# An antibody Fv on the strand surface of a Nocardioides protein

The surface covered by this antibody Fv is a patch of β-strands, bordered by loops and part of a helix, with a hydrophobic centre and polar edges. It belongs to an unannotated Nocardioides protein, of which the sequence may represent one domain.

Target: MNLSRRTVLGAGATGAAALAVGPAVEAAAAAAARDLYTRRRFTRLRGRKFQLTDGTRSWSVKLTRVTDLTHAARGEQRSFALTFRRATPGPPQGTYTLRRRGFSPTVFFVVPSDRRRRTYEVVVN

Starting Fv: VH: EVQLQQSGPELVKPGASVKISCKASGYTSSYYLINWVKQSPEKSLEWIGEMNVKYEIATYNQNFKAKATLTVDQSSSTAYMQLKSLTSEDSAVYYCARRSLKSGGLFPVRLDVWGTGTTVTVSS VL: DIQMTQSPASLSASVGATVTITCRTSENYLNLYAWYQQRQGKSPQLLVYAASILADGVPSRFSGSGSGTQYSLKINSLQSEDVARYYCQHQRGSPWTFGGGTQLEIK

Computed backbone of the complex, before any changes:
Amino acid sequence: MNLSRRTVLGAGATGAAALAVGPAVEAAAAAAARDLYTRRRFTRLRGRKFQLTDGTRSWSVKLTRVTDLTHAARGEQRSFALTFRRATPGPPQGTYTLRRRGFSPTVFFVVPSDRRRRTYEVVVN
Amino acid sequence: EVQLQQSGPELVKPGASVKISCKASGYTSSYYLINWVKQSPEKSLEWIGEMNVKYEIATYNQNFKAKATLTVDQSSSTAYMQLKSLTSEDSAVYYCARRSLKSGGLFPVRLDVWGTGTTVTVSS
Amino acid sequence: DIQMTQSPASLSASVGATVTITCRTSENYLNLYAWYQQRQGKSPQLLVYAASILADGVPSRFSGSGSGTQYSLKINSLQSEDVARYYCQHQRGSPWTFGGGTQLEIK
């Protein structure tokens, strides 16, 4: 295995680390990320407020429901839906980071579930 | 297996409108999102918008809001895109594509099934 | 808007070679990008998503890597059936943006 070509190990924390990442590090990051997407992380946070952010703007949302998907087993840990609500219209659908103090930031694709963009759904499947 | 079958090619005059269909088959879930993508003769790809079939809510690239209208007929599992006020710049191949909601979390964003494509030619 | 720069625009290589296509973005993302292959006369097909995960049925000679502002698609042991146009795409925020594409040929 020859890694000496184009290797940037140790250079610049962000860019070099990203370029030098190998399969084993990618696999570990993917495993840790899967743990972020379990139902249990959310059931105890019903009624709590979070921030959705795209990196430049943030929108406050309240987690109101954690529900089963139609074709999943009841209470399934890796297949479920989250419902969030705002008093005022929020962002268009897209990929956002869900943030809250004491909560590991988690990336979701978030979709308005009404035309006034006051209720949002996240599907984890 | 999920498949997206699009309507056939269109030869139209400037100023006309066209409505492209995208029929979905093989779905095991009623919750899916249909995207529309333009491929120019120069082979560039542009995202037009996405239809949330469950809620019948469309999201548009601002550059296409005046050009395109996305609709869906849930009973026939068919999504539609209407293009209006056609000009030569609208000549392209148009694809529909499904956004997968499979796989939790970190990896929700992908267009995993693409339609057959619809060629639109706007001629004088 | 998010700017994507894909390079090279065209690429010619021999069967068996290793090639790399690179995509750079104007903003940092959380591995929210994909790679697509489009063979002549066909619809695009997903190759890689989430930066490094191969889509079902994609040969292991394809691999994706990168994070932050730079992402790469690597094709090891290039085969004649790999002649195609390749696109990167990001999907953070709206609108979603494709790279300009890379035409791959066998010489």

Binder residues carry a VH or VL prefix and are numbered sequentially along each chain; residues without a prefix belong to the target. All structures and effects described here come from computational prediction, not measurement. Each design is compared with the parent sequence, meaning the best design up to that point.

## CDR-H2 and the polar edge

The VH E56M form is predicted to grip the target about as tightly as the parent sequence. The glutamate hydrogen-bonds to R115 through its backbone, whereas methionine only grazes R115 in a shifted pose. Neither that bond nor the negative charge appears essential, and the replacement is not kept.

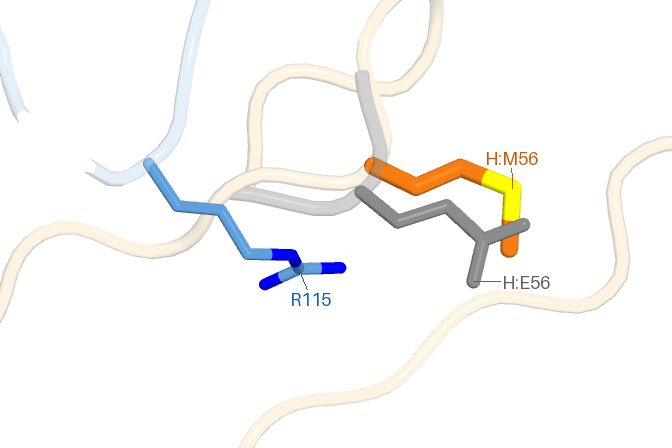
VH E56M beside R115, with the old side chain in gray, the new one in orange and target residues in blue. Each close-up shows one of several predicted models, with close polar atoms joined by dashes; the text follows the consensus of the predictions, so the two can differ.

The effect of VH Y55N on predicted binding is strongly negative. The tyrosine lies against S113 and E121 and hydrogen-bonds to E121; with asparagine, the complex cannot be modelled reliably. Asparagine can also donate hydrogen bonds, but probably lacks the reach and broad packing surface needed here.

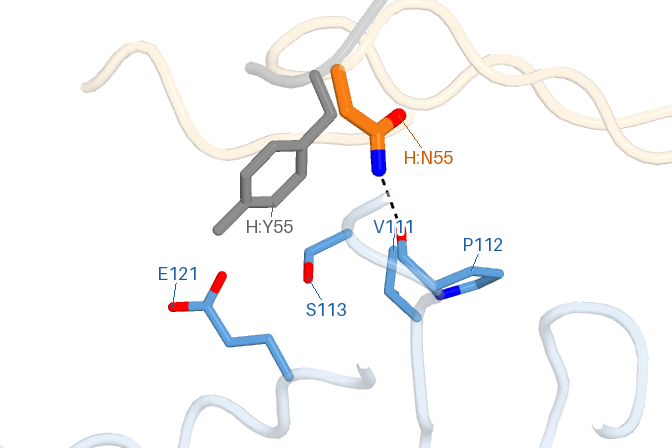
VH Y55N with V111, P112, S113 and E121.

Introducing VH K54M decreases the predicted affinity. The lysine forms a salt bridge with E121, and the methionine design yields no dependable pose. Because methionine is similarly long and flexible, the missing positive charge is the likely cause.

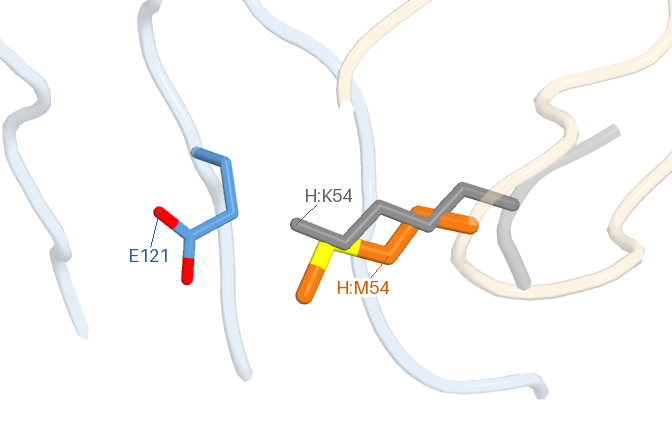
VH K54M next to E121.

A design combining VH N52F, Y55L and S103A falls far below the parent sequence in prediction. Originally, VH N52 only brushes V111 and P112, and VH S103 scarcely reaches N125, while VH Y55 bonds to E121. The new complex is too uncertain for contacts to be assigned. Loss of the tyrosine could suffice, although the other replacements may contribute. The starting Fv remains the parent sequence.

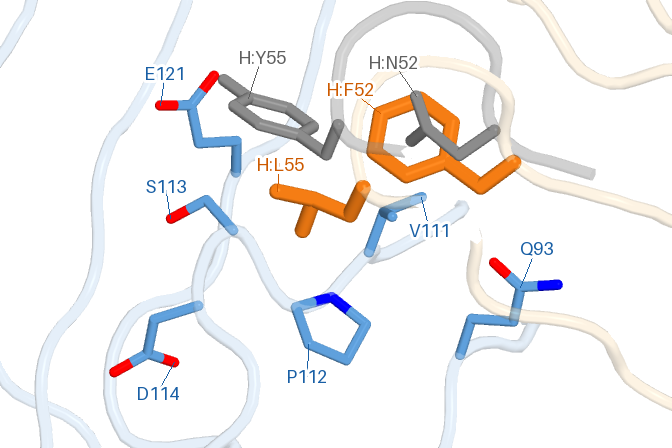
VH Y55L and N52F amid Q93, V111, P112, S113, D114 and E121.

## CDR-H3, CDR-H1 and the central patch

For VH G105P, the predicted consequence for complex formation is a large gain. Glycine makes only glancing contact with Y37, V107 and V124, whereas proline rests against the helix residue R34 and nearby Y37. The pose moves, bringing VH Y31 onto L69 and taking VH L106 off Y37. Proline adds nonpolar surface and restricts the backbone, which may hold CDR-H3 in a shape that suits the helix. This design becomes the parent sequence.

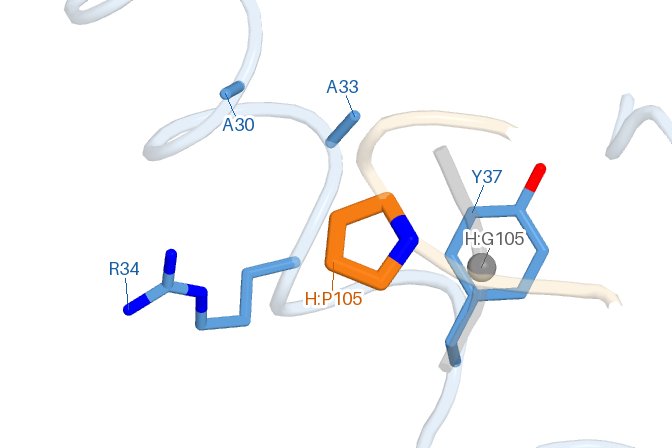
VH G105P near A30, A33, R34 and Y37, with the old binder superimposed on the new pose.

VH L33F weakens the modelled affinity. In CDR-H1, leucine contacts F109, but phenylalanine meets V111 instead and the binder shifts. VH Y31 gains a hydrogen bond to E121 but leaves L69, while VH L101 parts from F109 and VH K102 from N125. The ring seems too bulky to preserve the fit around F109, and leucine stays.

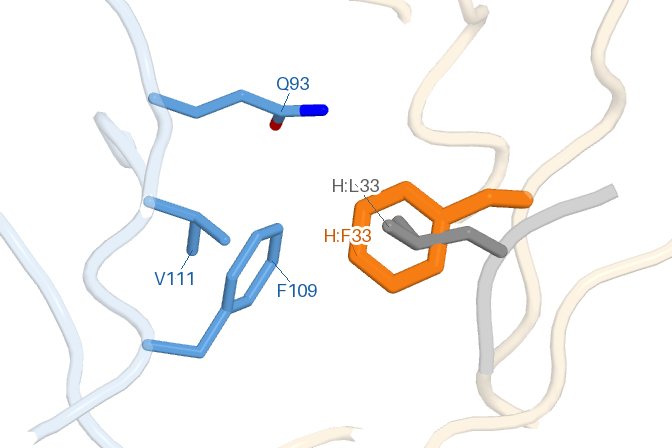
VH L33F with Q93, F109 and V111.

The form carrying VH L33F, VH S103F and VL N31S is expected to grip the target less tightly. VH F33 again trades F109 for V111. In the parent sequence, VH S103 now lies against F108, hydrogen-bonds to the F109 backbone and pairs its own backbone with V123 and N125; phenylalanine retains only slight contact with N125. VH P105 also leaves R34, while VL position 31 has no stable contact either way. Since VH L33F is unfavorable alone, the cost of the other replacements is unresolved. None is retained.

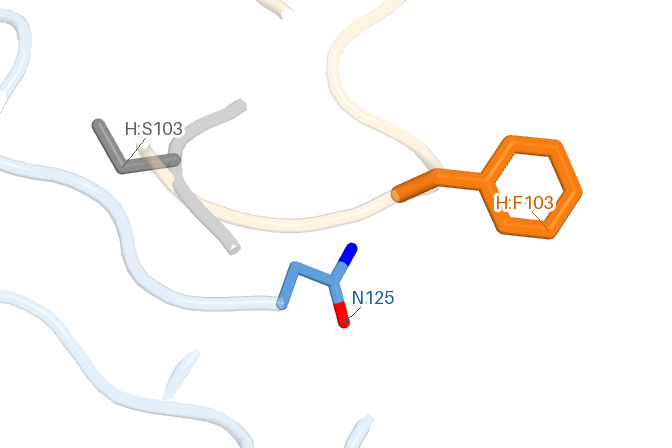
VH S103F near N125, with the old binder overlaid on the new pose.

The computed effect of VH L101F on binding is neutral. Leucine touches F109, V111 and V123. Phenylalanine keeps F109 and V111 in an adjusted pose, and VL R92 gains a hydrogen bond to the D54 backbone. Either hydrophobic side chain seems able to cover this patch, and the parent sequence is unchanged.

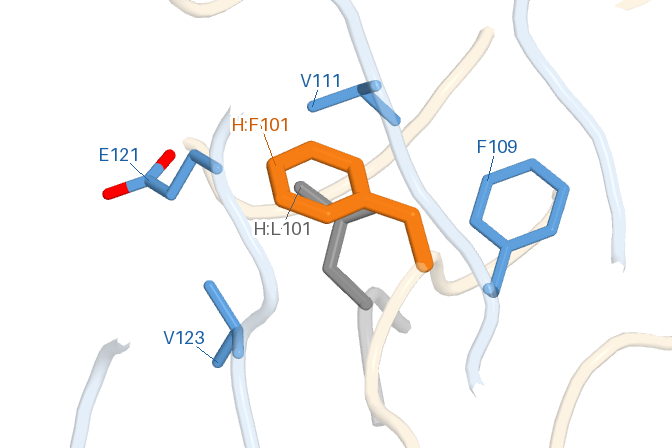
VH L101F among F109, V111, E121 and V123.

Introducing VH R99L, S103N and F107P together increases the predicted affinity. Leucine maintains the arginine's contact with F109, without placing a charge against the ring. Asparagine preserves the serine's interactions, adding contact with F109 and V124 and a hydrogen bond to the V123 backbone. Proline gives up the phenylalanine's contacts with V107, F108 and F109, and in the altered pose VL Y29 reaches D54. The gain cannot be assigned to one replacement, and all three enter the parent sequence.

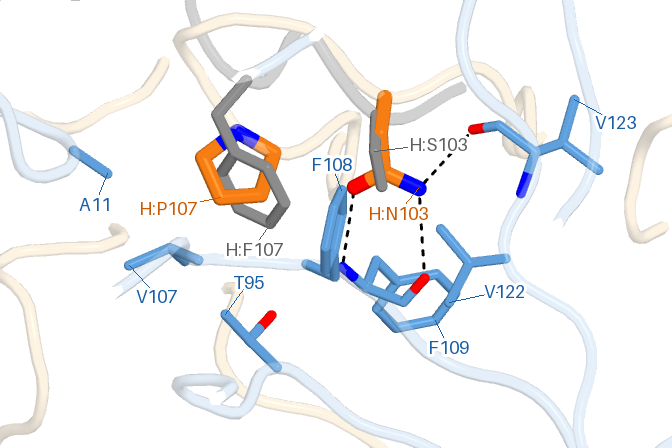
VH S103N and F107P with nearby residues including T95, V107, F108, F109, V122 and V123.

## CDR-L3 and neighbouring CDR-H3

With VL R92K, the binder is predicted to perform like the parent sequence. Arginine forms a salt bridge with D54 and bonds to T95 through its backbone. Lysine keeps the backbone interactions but loses the bridge, which therefore seems to contribute little. Arginine is retained.

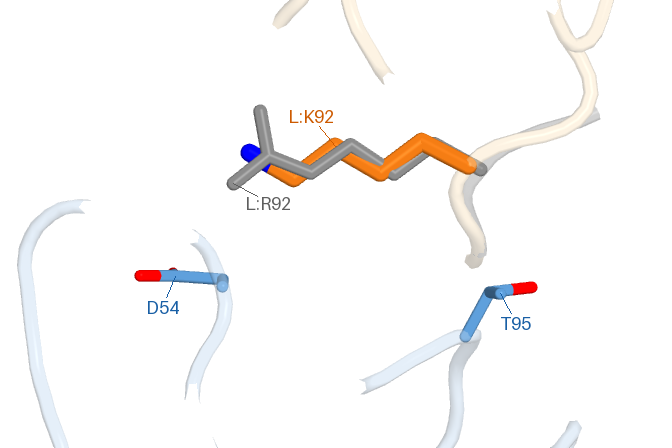
VL R92K beside D54 and T95.

VH P107H makes no appreciable difference to modelled complex formation. Neither residue touches the target consistently, although the pose changes and VH P108 loses contact with F109. The position appears tolerant in this setting, and proline stays.

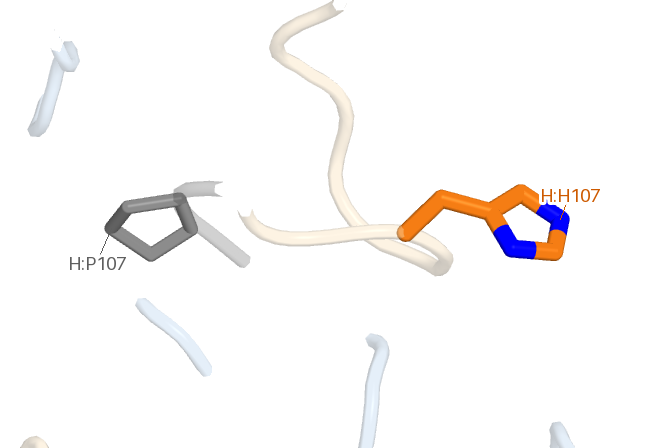
VH P107H, with the old binder superimposed on the new pose and no target residue near enough to show.

VL Q91W improves the predicted affinity. Glutamine and tryptophan both merely skim T95, and VL R92 loses its backbone-to-backbone hydrogen bond with that residue. The contacts do not explain the gain; the larger ring might support the binder's own loops. The replacement is carried into the parent sequence.

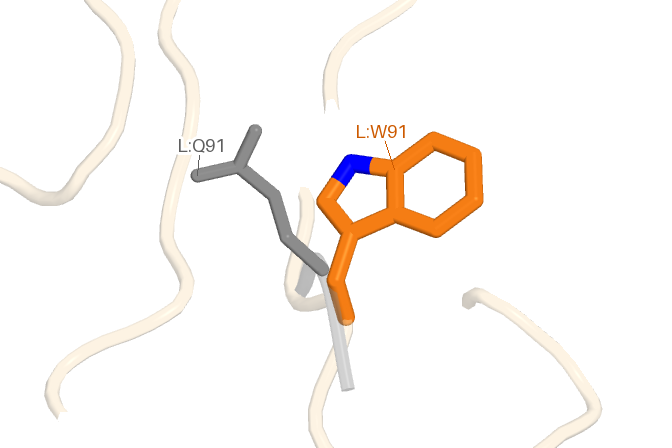
VL Q91W, with no target residue close enough to appear.

## The CDR-H3 tip and the interface rim

The VH G104D form is expected to hold the target about as tightly as the parent sequence. The glycine backbone hydrogen-bonds to Y37, whereas aspartate lies against N125. VH P105 takes over the bond to Y37 and VH P107 reaches V107, while VH N103 loses its packing against F109. These exchanges may offset one another, and glycine is kept.

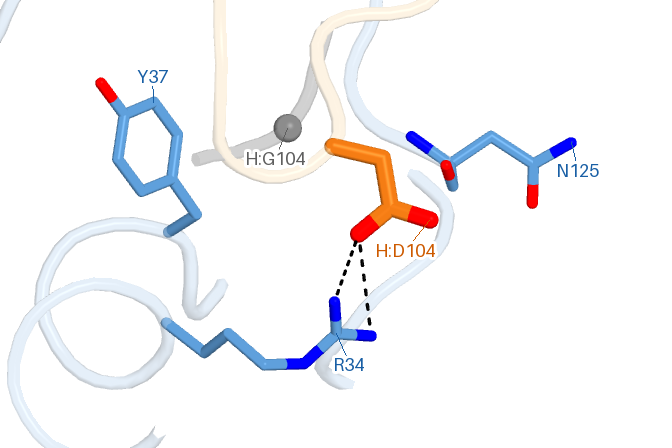
VH G104D with R34, Y37 and N125.

The joint effect of VH Y55M, VH G104S and VL Y29F on computed binding is strongly negative. Methionine retains S113 but loses the tyrosine's interactions with E121. Serine lacks the glycine's backbone bond to Y37 and hardly touches N125. VL Y29 contacts D54 and G55 and hydrogen-bonds to T97, whereas phenylalanine, without the hydroxyl, makes no lasting contact. As the pose shifts, VH P105 also leaves A33 and Y37. The result agrees with the earlier sensitivity of VH Y55, but the causes cannot be separated, and the design is set aside.

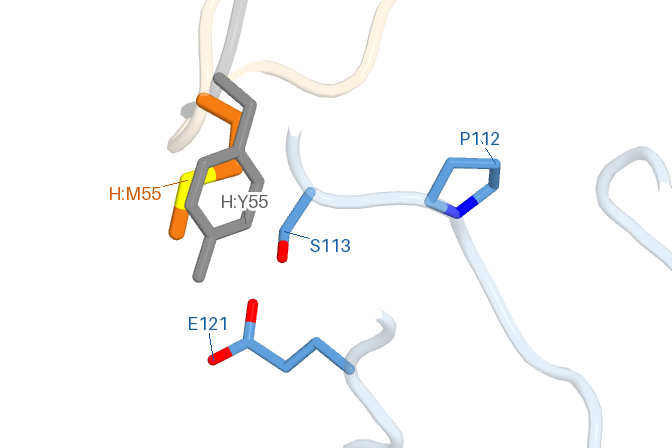
VH Y55M near P112, S113 and E121.

Introducing VH N103S leaves the predicted affinity essentially unchanged. Asparagine contacts F108, F109 and V124 and hydrogen-bonds to the backbone of F109, V123 and N125; serine here has no persistent contact. The binder resettles, with VH Y31 against T70, VH L101 against V123 and the VH K102 backbone bonded to N125. These contacts may compensate, so asparagine's extensive network does not establish that it drives the earlier gain. The parent sequence stands.

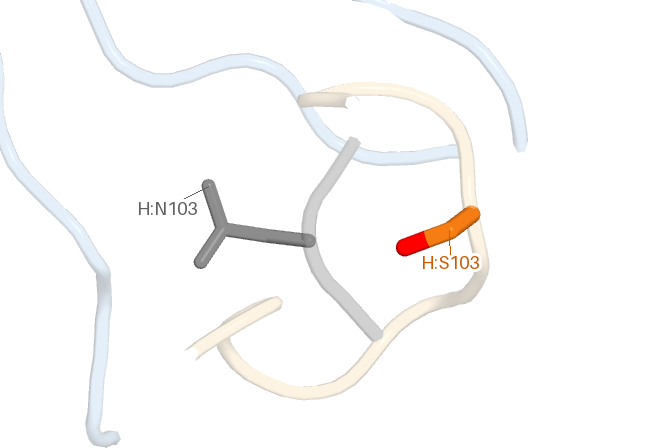
VH N103S, with the old binder overlaid on the new pose and no target residue within drawing range.

## The resulting interface

The best design carries VH R99L, S103N, G105P and F107P with VL Q91W. It is predicted to bind far better than the starting Fv, with a confidently modelled interface.

Best design: VH: EVQLQQSGPELVKPGASVKISCKASGYTSSYYLINWVKQSPEKSLEWIGEMNVKYEIATYNQNFKAKATLTVDQSSSTAYMQLKSLTSEDSAVYYCARLSLKNGPLPPVRLDVWGTGTTVTVSS VL: DIQMTQSPASLSASVGATVTITCRTSENYLNLYAWYQQRQGKSPQLLVYAASILADGVPSRFSGSGSGTQYSLKINSLQSEDVARYYCQHWRGSPWTFGGGTQLEIK

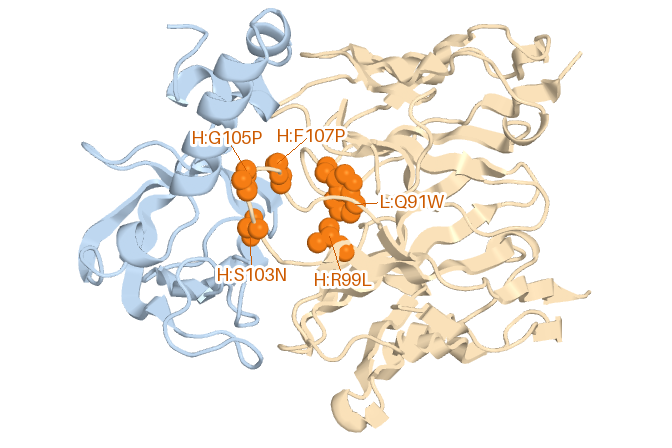
The whole final complex, with the target in pale blue, the binder in pale orange and side chains that differ from the start as orange spheres.

The predictions favor nonpolar cover over F109 and V111, supplied by leucines at VH 33, 99 and 101; phenylalanine is tolerated at VH 101. At E121, they favor the positive charge of VH K54 and the hydrogen-bonding aromatic side chain of VH Y55. Proline at VH 105, against A33, R34 and Y37, gives the largest predicted gain from a single replacement, and tryptophan at VL 91 helps for reasons that remain unclear.

Asparagine and serine serve comparably at VH 103, and VH 56, 104 and 107 and VL 92 each accept the alternative tested alone. VL Y29 is worth preserving for its bond to T97, although it is never varied in isolation. The predictions argue against losing the charge at VH 54, replacing the tyrosine at VH 55 or enlarging VH 33 to phenylalanine.